Client: The site I care about has a tryptophan on a helix, with acidic residues nearby. It belongs to an acyl carrier protein from Tistrella.

Target: MTTTETWQRAISDWIVENYRRRHGGDPGPVDLDTDIIESRILDSLSIMNFVAFLEELVEREIDIAKIDIENMRTIRRIRDGVLGEVA

Starting antibody Fv: VH: QVQLQQSGADLVRPGASVKLSCTASGFTIKYYAIHWVKQRPEQGLEWIGRIFAALGDIKYAPKFQDKATLTADTSSNTAYLQLSSLTSEDTAVYYCGRRTSRYSWGQGTTLTVSS VL: DIVMTQSQKLMSTSVGDRVSITCKASQIVSKRVAWYQQKPGQSPKPLIYLASNRNTGVPDRFTGSGSGTDFTLTINNVQSDDLADYFCLQYGQSPLTFGAGTKLELK

In silico complex, binder last:
């Protein structure tokens, strides 16, 4: 399993488990192109905790001021935008 | 509040094994790397390794690769450091920490290896 | 492995002084250098991350600086509460490595 695939699975798992904690049910499948912002699967109150998790994933500090919410819309955009810049 | 609570002091004989625990509150250890550090007065602080359970990813310092085993139990929110074939060189205080540069460490566990 | 060298093991100072504690890396490191304070019987307390950023709750009399191989923790207006051991850490490359520490004591 590639590093990219492992990170994608961990991100998906985090999002689903966060949804369960906040809302009590499952959001359904979360794939690379699921809009997690528009669907409210990742709500605004969870963004900071999610960024903290992304920092753990890449093992470095992420500059919150440089994060564009549009790059957080899908796991593909997170991978290619946020995580791609640190890799 | 984010907190790491470590197991109590332990006295063990050479040749034995020991398993030290580090229980988190205020966060889920599955999604955060848990680091382990050894401290001896004359050798200072030494990084043992870290475990990131969500990734199934464990890294060891080369010095500890044959001495230490890192595990985590996500159901109890607890990380473990197992030390094998204990010698007097393993007598130390052991700390766990989440992202050691930013967060407070656990309170430490004193391990004494003595005949 | 990157060796972090703190050349002074012990520094004597007086209340109100400015003290600079140095840490030299054996090769060029990123800015991923941290500083810790440790008092007897306590866990190390994080002071500085990314070479110059203070952690929450750290007084502004503590400043970090440096790049490349040379890093410095400066304590302005030393207080008696600042008497402790101080350690640097590089966390940019595995394995993470610490300096041997500098003990700060009053004259």
């Amino acid at each position: 399993m590639t590093t990219t695939e492992t990170w994608q699975r961990a991100i998906s798992d985090w999002i689903v488990e966060n949804y369960r904690r906040r809302h009590g049910g499952d959001p359904g499948p979360v794939d690379l192109d699921t809009d997690i912002i528009e669907s409210r699967i990742l709500d605004s109150l969870s963004i900071m905790n999610f960024v903290a998790f992304l920092e753990e994933l890449v093992e470095r500090e992420i500059d919150i001021a440089k994060i564009d919410i549009e790059n957080m819309r899908t796991i593909r955009r997170i991978r290619d935008g946020v995580l791609g810049e640190v890799a | 509040q984010v907190q790491l609570q470590q197991s109590g002091a332990d006295l063990v004989r050479p040749g034995a094994s020991v398993k030290l625990s580090c229980t988190a509150s205020g966060f889920t250890i599955k999604y955060y790397a848990i680091h382990w550090v050894k401290q001896r007065p004359e050798q200072g602080l030494e990084w043992i390794g870290r475990i990131f359970a969500a990734l199934g990813d464990i890294k060891y310092a080369p010095k500890f690769q044959d001495k230490a085993t890192l595990t985590a139990d996500t159901s109890s929110n607890t990380a473990y450091l197992q030390l094998s074939s204990l010698t007097s060189e393993d007598t130390a205080v052991y700390y766990c920490g989440r992202r050691t540069s930013r967060y407070s460490w656990g309170q430490g566990t004193t391990l004494t290896v003595s005949s | 492995d990157i060796v972090m060298t703190q050349s002074q093991k012990l520094m004597s100072t007086s209340v109100g002084d400015r003290v600079s504690i140095t840490c030299k890396a054996s090769q060029i490191v990123s800015k991923r250098v941290a500083w810790y304070q440790q008092k007897p019987g306590q866990s190390p307390k994080p002071l500085i991350y990314l070479a110059s950023n203070r952690n929450t709750g750290v007084p502004d009399r503590f400043t970090g600086s440096g790049s490349g191989t040379d890093f410095t923790l400066t304590i302005n207006n030393v207080q008696s509460d600042d008497l402790a051991d101080y350690f640097c850490l590089q966390y940019g490359q595995s394995p993470l490595t610490f300096g041997a520490g500098t003990k700060l004591e009053l004259k």

Numbering is sequential along each chain. How does the Fv sit?

Consultant: Every structure and outcome here is a computational prediction, with no measurement behind it. That tryptophan is the target's Trp14, which VH Tyr31 touches along with Asp13, Glu17 and Phe53. Other VH residues meet the helical Glu55, Glu56 and Leu57, then Glu59 in the adjoining loop. VL meets Arg60 and Glu61 in that loop.

Client: What does VH A33R do?

Consultant: It is expected to enhance affinity. Ala33, in CDR-H1, offers just a backbone hydrogen bond to the target's Glu56. Arginine keeps that, bonds to the Glu56 backbone, and lies against Glu56 and Glu59, forming salt bridges with both. A long, positive side chain seems well matched to this acidic patch. The variant becomes the parent sequence, our running best.

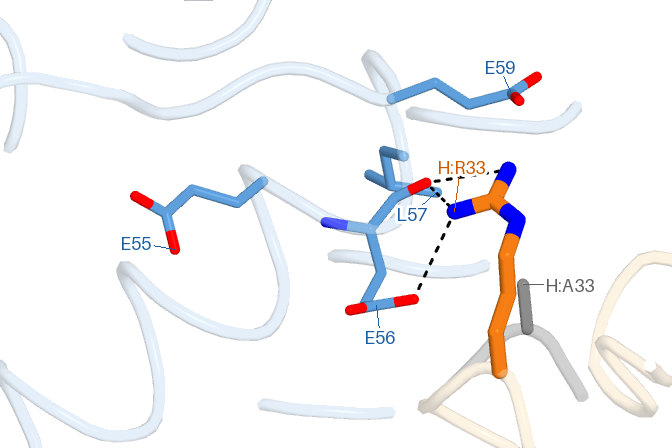
VH A33R near Glu56 and Glu59, with the old side chain gray, the new one orange and target residues blue. Dashes in these pictures mark polar contacts in a single prediction; a bond that most other predictions lack is treated as absent in the text.

Client: And VH Y31I?

Consultant: That swap is expected to reduce affinity sharply. Tyr31 rests against the target's Asp13, Trp14, Glu17 and Phe53, hydrogen bonding to Glu17 and the Trp14 backbone. With isoleucine, no reliable complex emerges. A short, branched side chain probably cannot cover the surface a flat ring does.

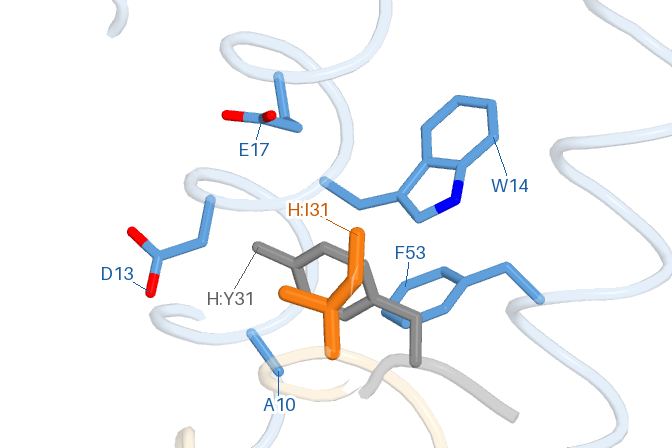
VH Y31I beside target Asp13, Trp14, Glu17 and Phe53.

Client: What about VH R33E?

Consultant: Expect it to reduce affinity greatly. The Fv has no dependable placement, and charge is the likely cause: an acid replaces the arginine that pairs with the target's Glu56 and Glu59. Arg33 stays.

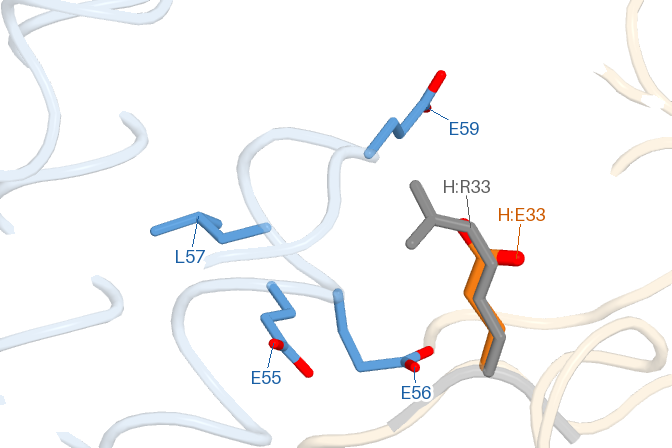
VH R33E with target Glu56 and Glu59.

Client: Take VH T28S+Y31E+R33Y with VL Y91L.

Consultant: Together they are expected to reduce affinity severely, leaving the binding mode uncertain. In the parent sequence, VH Thr28 hydrogen bonds to the target's Arg21, and VL Tyr91 to Glu61. The variant alters both while removing the Tyr31 ring and the Arg33 charge, so no single swap can be blamed.

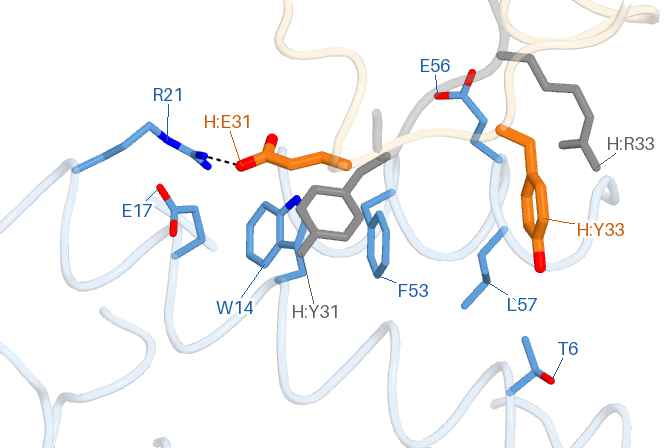
VH Y31E and R33Y among target Trp14, Glu17, Phe53 and Glu56.

Client: How does VH Y31W+F52L+R98L with VL L50G compare?

Consultant: It is expected to leave affinity about the same. VH Trp31 covers the tyrosine's patch, keeps the Glu17 hydrogen bond and reaches the target's Ala10, while VH Arg102 gains a salt bridge to Glu55. But VH position 52 lets go of Glu56 and Leu57, position 98 no longer grazes Ala52, and VL position 50 leaves Glu61. Gains and losses may cancel, and the parent sequence stands.

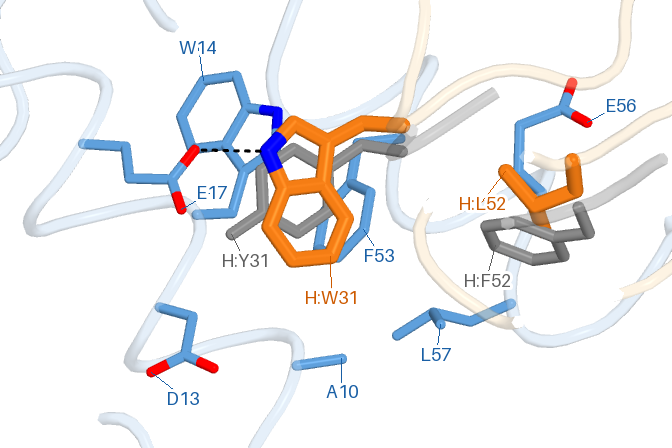
VH Y31W and F52L with target Ala10, Trp14, Phe53, Glu56 and Leu57.

Client: And VH Y31F with VL R32Y+V33L+G92D?

Consultant: This set is expected to enhance affinity, and it becomes the parent sequence. VH Phe31 keeps the tyrosine's packing without its hydrogen bonds. In VL, Tyr32 rests on the target's Arg60, replacing an arginine that put like charges together. Asp92 adds a salt bridge and a backbone hydrogen bond to Arg60, while Leu33 makes no lasting contact.

Elsewhere, VH Leu55 gains contact with Trp7, though VH Thr28, Lys30 and Tyr32 lose polar links to Arg21, Glu17 and Asn49, respectively. Better charge matching around Arg60 is a plausible explanation, but no swap is isolated.

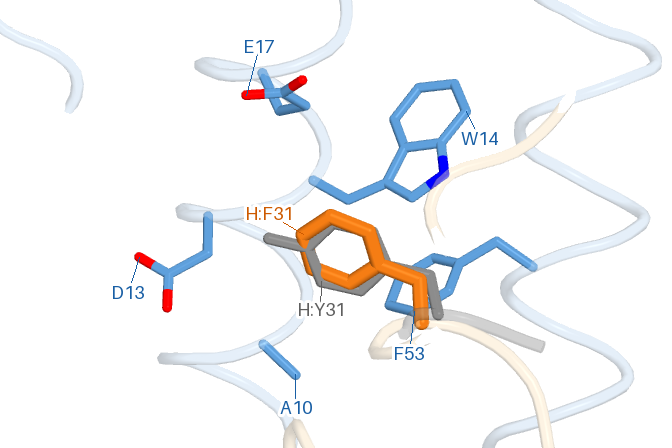
VH Y31F against target Asp13, Trp14, Glu17 and Phe53.

Client: What happens with VH R99L?

Consultant: It is expected to reduce affinity. Arg99, in CDR-H3, forms salt bridges with the target's Glu55 and Glu56, whereas leucine holds neither. VH Arg50 also loses Glu59, and VL Tyr91 loses Glu61, suggesting that Arg99 helps seat its neighbors. We keep it.

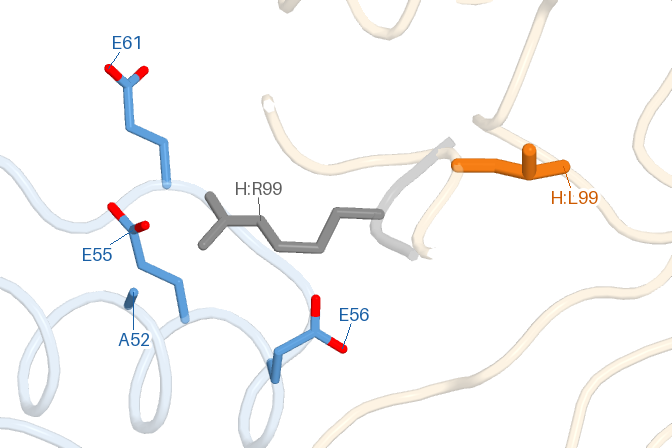
VH R99L near target Glu55, Glu56 and Glu61.

Client: Consider VH F31M+Y32N+R50N with VL Y49G.

Consultant: The combination is expected to reduce affinity markedly, with no credible bound arrangement. It removes the VH rings that meet the target's Trp14 and Phe53, the Arg50 charge facing Glu59, and a VL framework tyrosine lying on Glu61. Any of these losses could contribute.

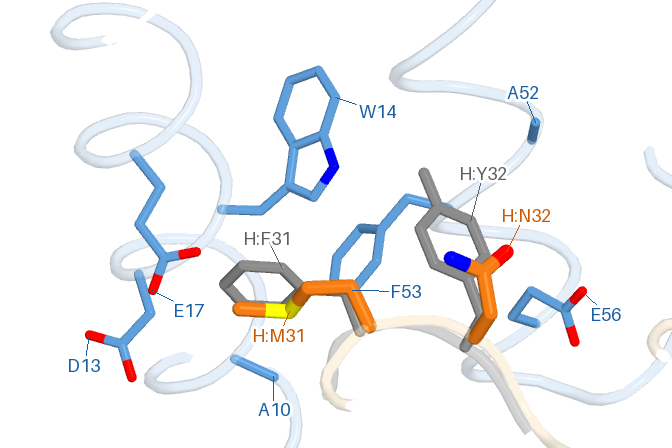
VH F31M and Y32N near target Trp14, Phe53 and Glu56.

Client: What of VH F31L+L55I+R99M with VL Y49R?

Consultant: These swaps are expected to reduce affinity steeply, and the complex cannot be modelled with confidence. VH loses the Phe31 ring and the Arg99 charge, echoing earlier costly swaps. The effects of reshaping VH Leu55, which touches the target's Thr6, Trp7 and Leu57, or of placing a VL arginine near Glu61, cannot be separated out.

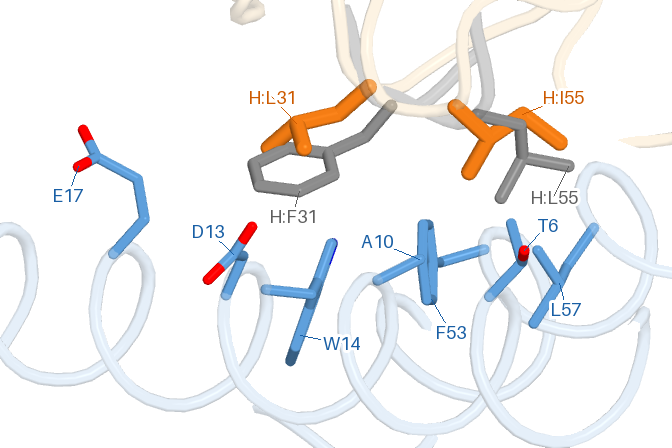
VH F31L and L55I with target Thr6, Trp14, Phe53 and Leu57.

Client: And VH Y32G+F52Y+L55Y+R102L?

Consultant: This variant is expected to reduce affinity heavily. It finds no trustworthy position on the target. Glycine removes the ring that hydrogen bonds to the target's Trp14 and leans on Phe53 and Glu56, and the new CDR-H2 tyrosines might crowd the surface around Leu57. Arg102 has no stable contact to lose.

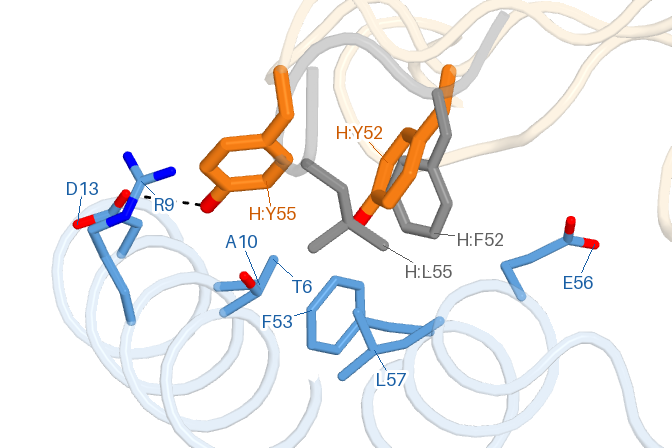
VH L55Y and F52Y near target Thr6, Glu56 and Leu57.

Client: How about VH Y32R alone?

Consultant: It is expected to reduce affinity. Arginine still touches the target's Glu56, but forms no salt bridge and gives up Trp14 and Phe53. VH Lys30 regains Glu17, while VH Asp57 comes close to the like-charged Glu59. This spot seems to suit a ring better than a positive charge, so tyrosine stays.

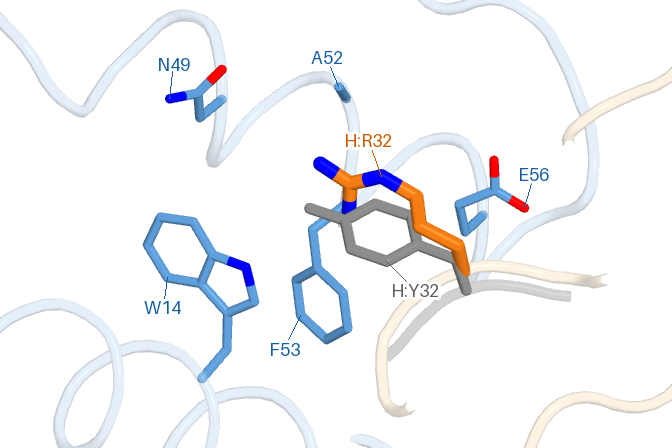
VH Y32R with target Trp14, Phe53 and Glu56.

Client: What does VH R50K+T100L give?

Consultant: The pair is expected to enhance affinity, and both enter the parent sequence. Lys50 preserves the salt bridge to the target's Glu59, and neither residue at position 100 has a lasting contact. VH Tyr32 gains contact with Ala52 and a hydrogen bond to the Asn49 backbone, although VH Asp57 sits near Glu59. The benefit may be indirect, and neither swap can claim it alone.

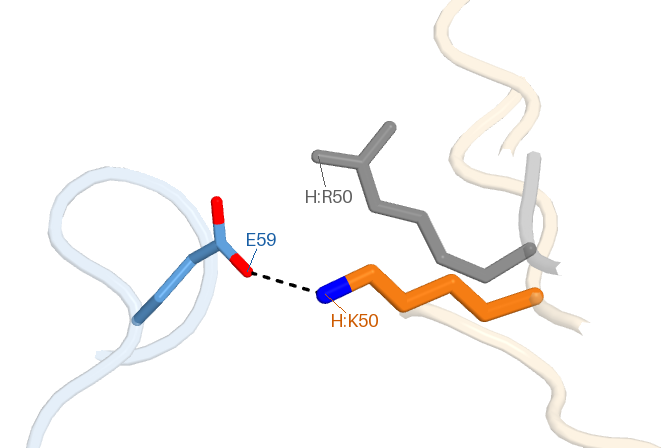
VH R50K facing target Glu59.

Client: And VL V29I?

Consultant: Affinity is expected to be essentially unchanged. Neither side chain at this CDR-L1 position engages the target, and valine stays.

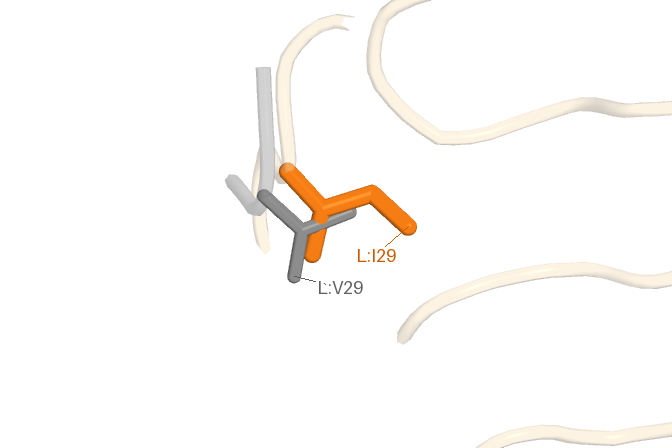
VL V29I, with no target residue close enough to draw.

Client: What about VH F52L with VL Y32V?

Consultant: They are expected to reduce affinity. VH Phe52 covers the target's Glu56 and Leu57, but leucine only brushes Glu56. VL Val32 loses Arg60, and VL Tyr91 lets go of Arg60 and Glu61, though VH Arg102 gains a salt bridge to Glu61. F52L also appears in an earlier, neutral variant, so the VL swap may matter, but the backgrounds differ.

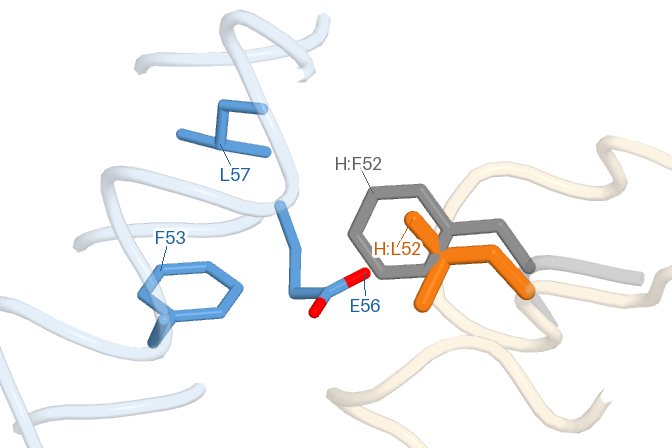
VH F52L beside target Phe53, Glu56 and Leu57.

Client: Take VH F31S+R33Q+L55M with VL L50M.

Consultant: That is expected to reduce affinity drastically, and no convincing complex forms. Serine lacks the ring that meets the target's Trp14 and Phe53, and glutamine cannot make salt bridges to Glu56 and Glu59. Those losses probably matter, though the methionines also replace leucines touching Trp7 and Glu61.

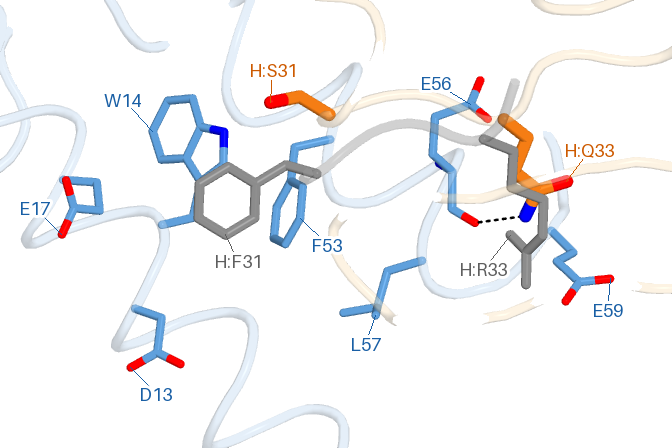
VH R33Q and F31S with target Trp14, Phe53, Glu56 and Glu59.

Client: And VL S30G?

Consultant: It is expected to make little difference to affinity. Neither serine nor glycine holds on to the target here, so the parent sequence is retained.

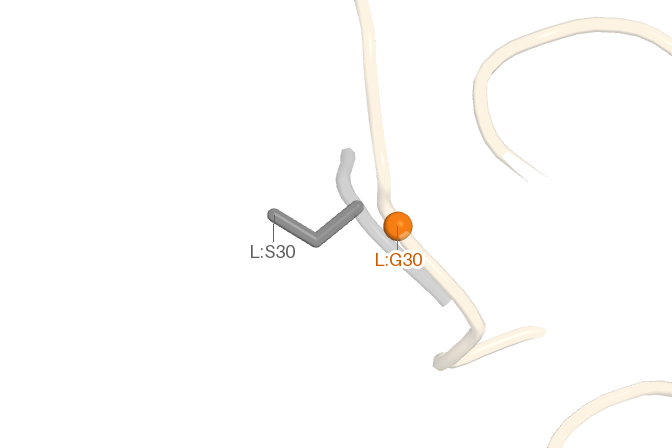
VL S30G, with no target residue near enough to show.

Client: Which design is best overall?

Consultant: The one carrying VH Y31F+A33R+R50K+T100L and VL R32Y+V33L+G92D. It is expected to enhance affinity greatly over the start, and its interface is predicted with confidence.

Final Fv: VH: QVQLQQSGADLVRPGASVKLSCTASGFTIKFYRIHWVKQRPEQGLEWIGKIFAALGDIKYAPKFQDKATLTADTSSNTAYLQLSSLTSEDTAVYYCGRRLSRYSWGQGTTLTVSS VL: DIVMTQSQKLMSTSVGDRVSITCKASQIVSKYLAWYQQKPGQSPKPLIYLASNRNTGVPDRFTGSGSGTDFTLTINNVQSDDLADYFCLQYDQSPLTFGAGTKLELK

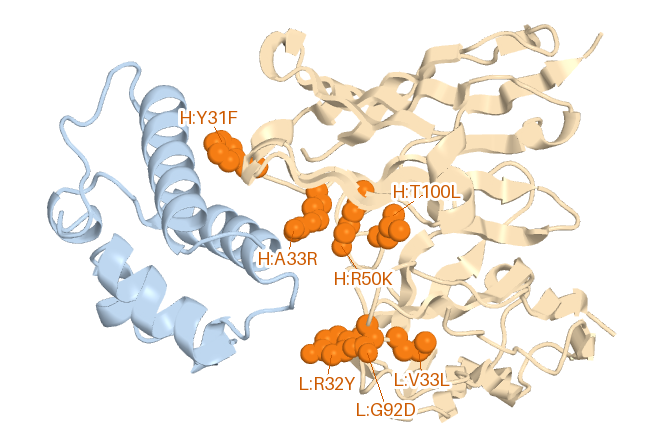
The final complex, with the target pale blue, the binder pale orange and side chains that differ from the start as orange spheres.

Client: So what does this target want?

Consultant: The predictions favor aromatic rings at VH 31 and 32 against the target's Trp14 and Phe53, with the hydroxyl at 31 apparently dispensable. They favor arginine at VH 33 and 99, and a positive side chain at VH 50, facing Glu56 and Glu59. VH Phe52 and Leu55 cover Leu57, though neither is tested alone. The target's Arg60 appears to suit VL Tyr32 and Asp92, while VL Leu50 and Tyr91 meet Glu61.

They argue against a nonaromatic residue at VH 31, arginine at VH 32, an acid at VH 33 and an uncharged residue at VH 99. Charge is best matched locally, since this largely acidic site also presents Arg60.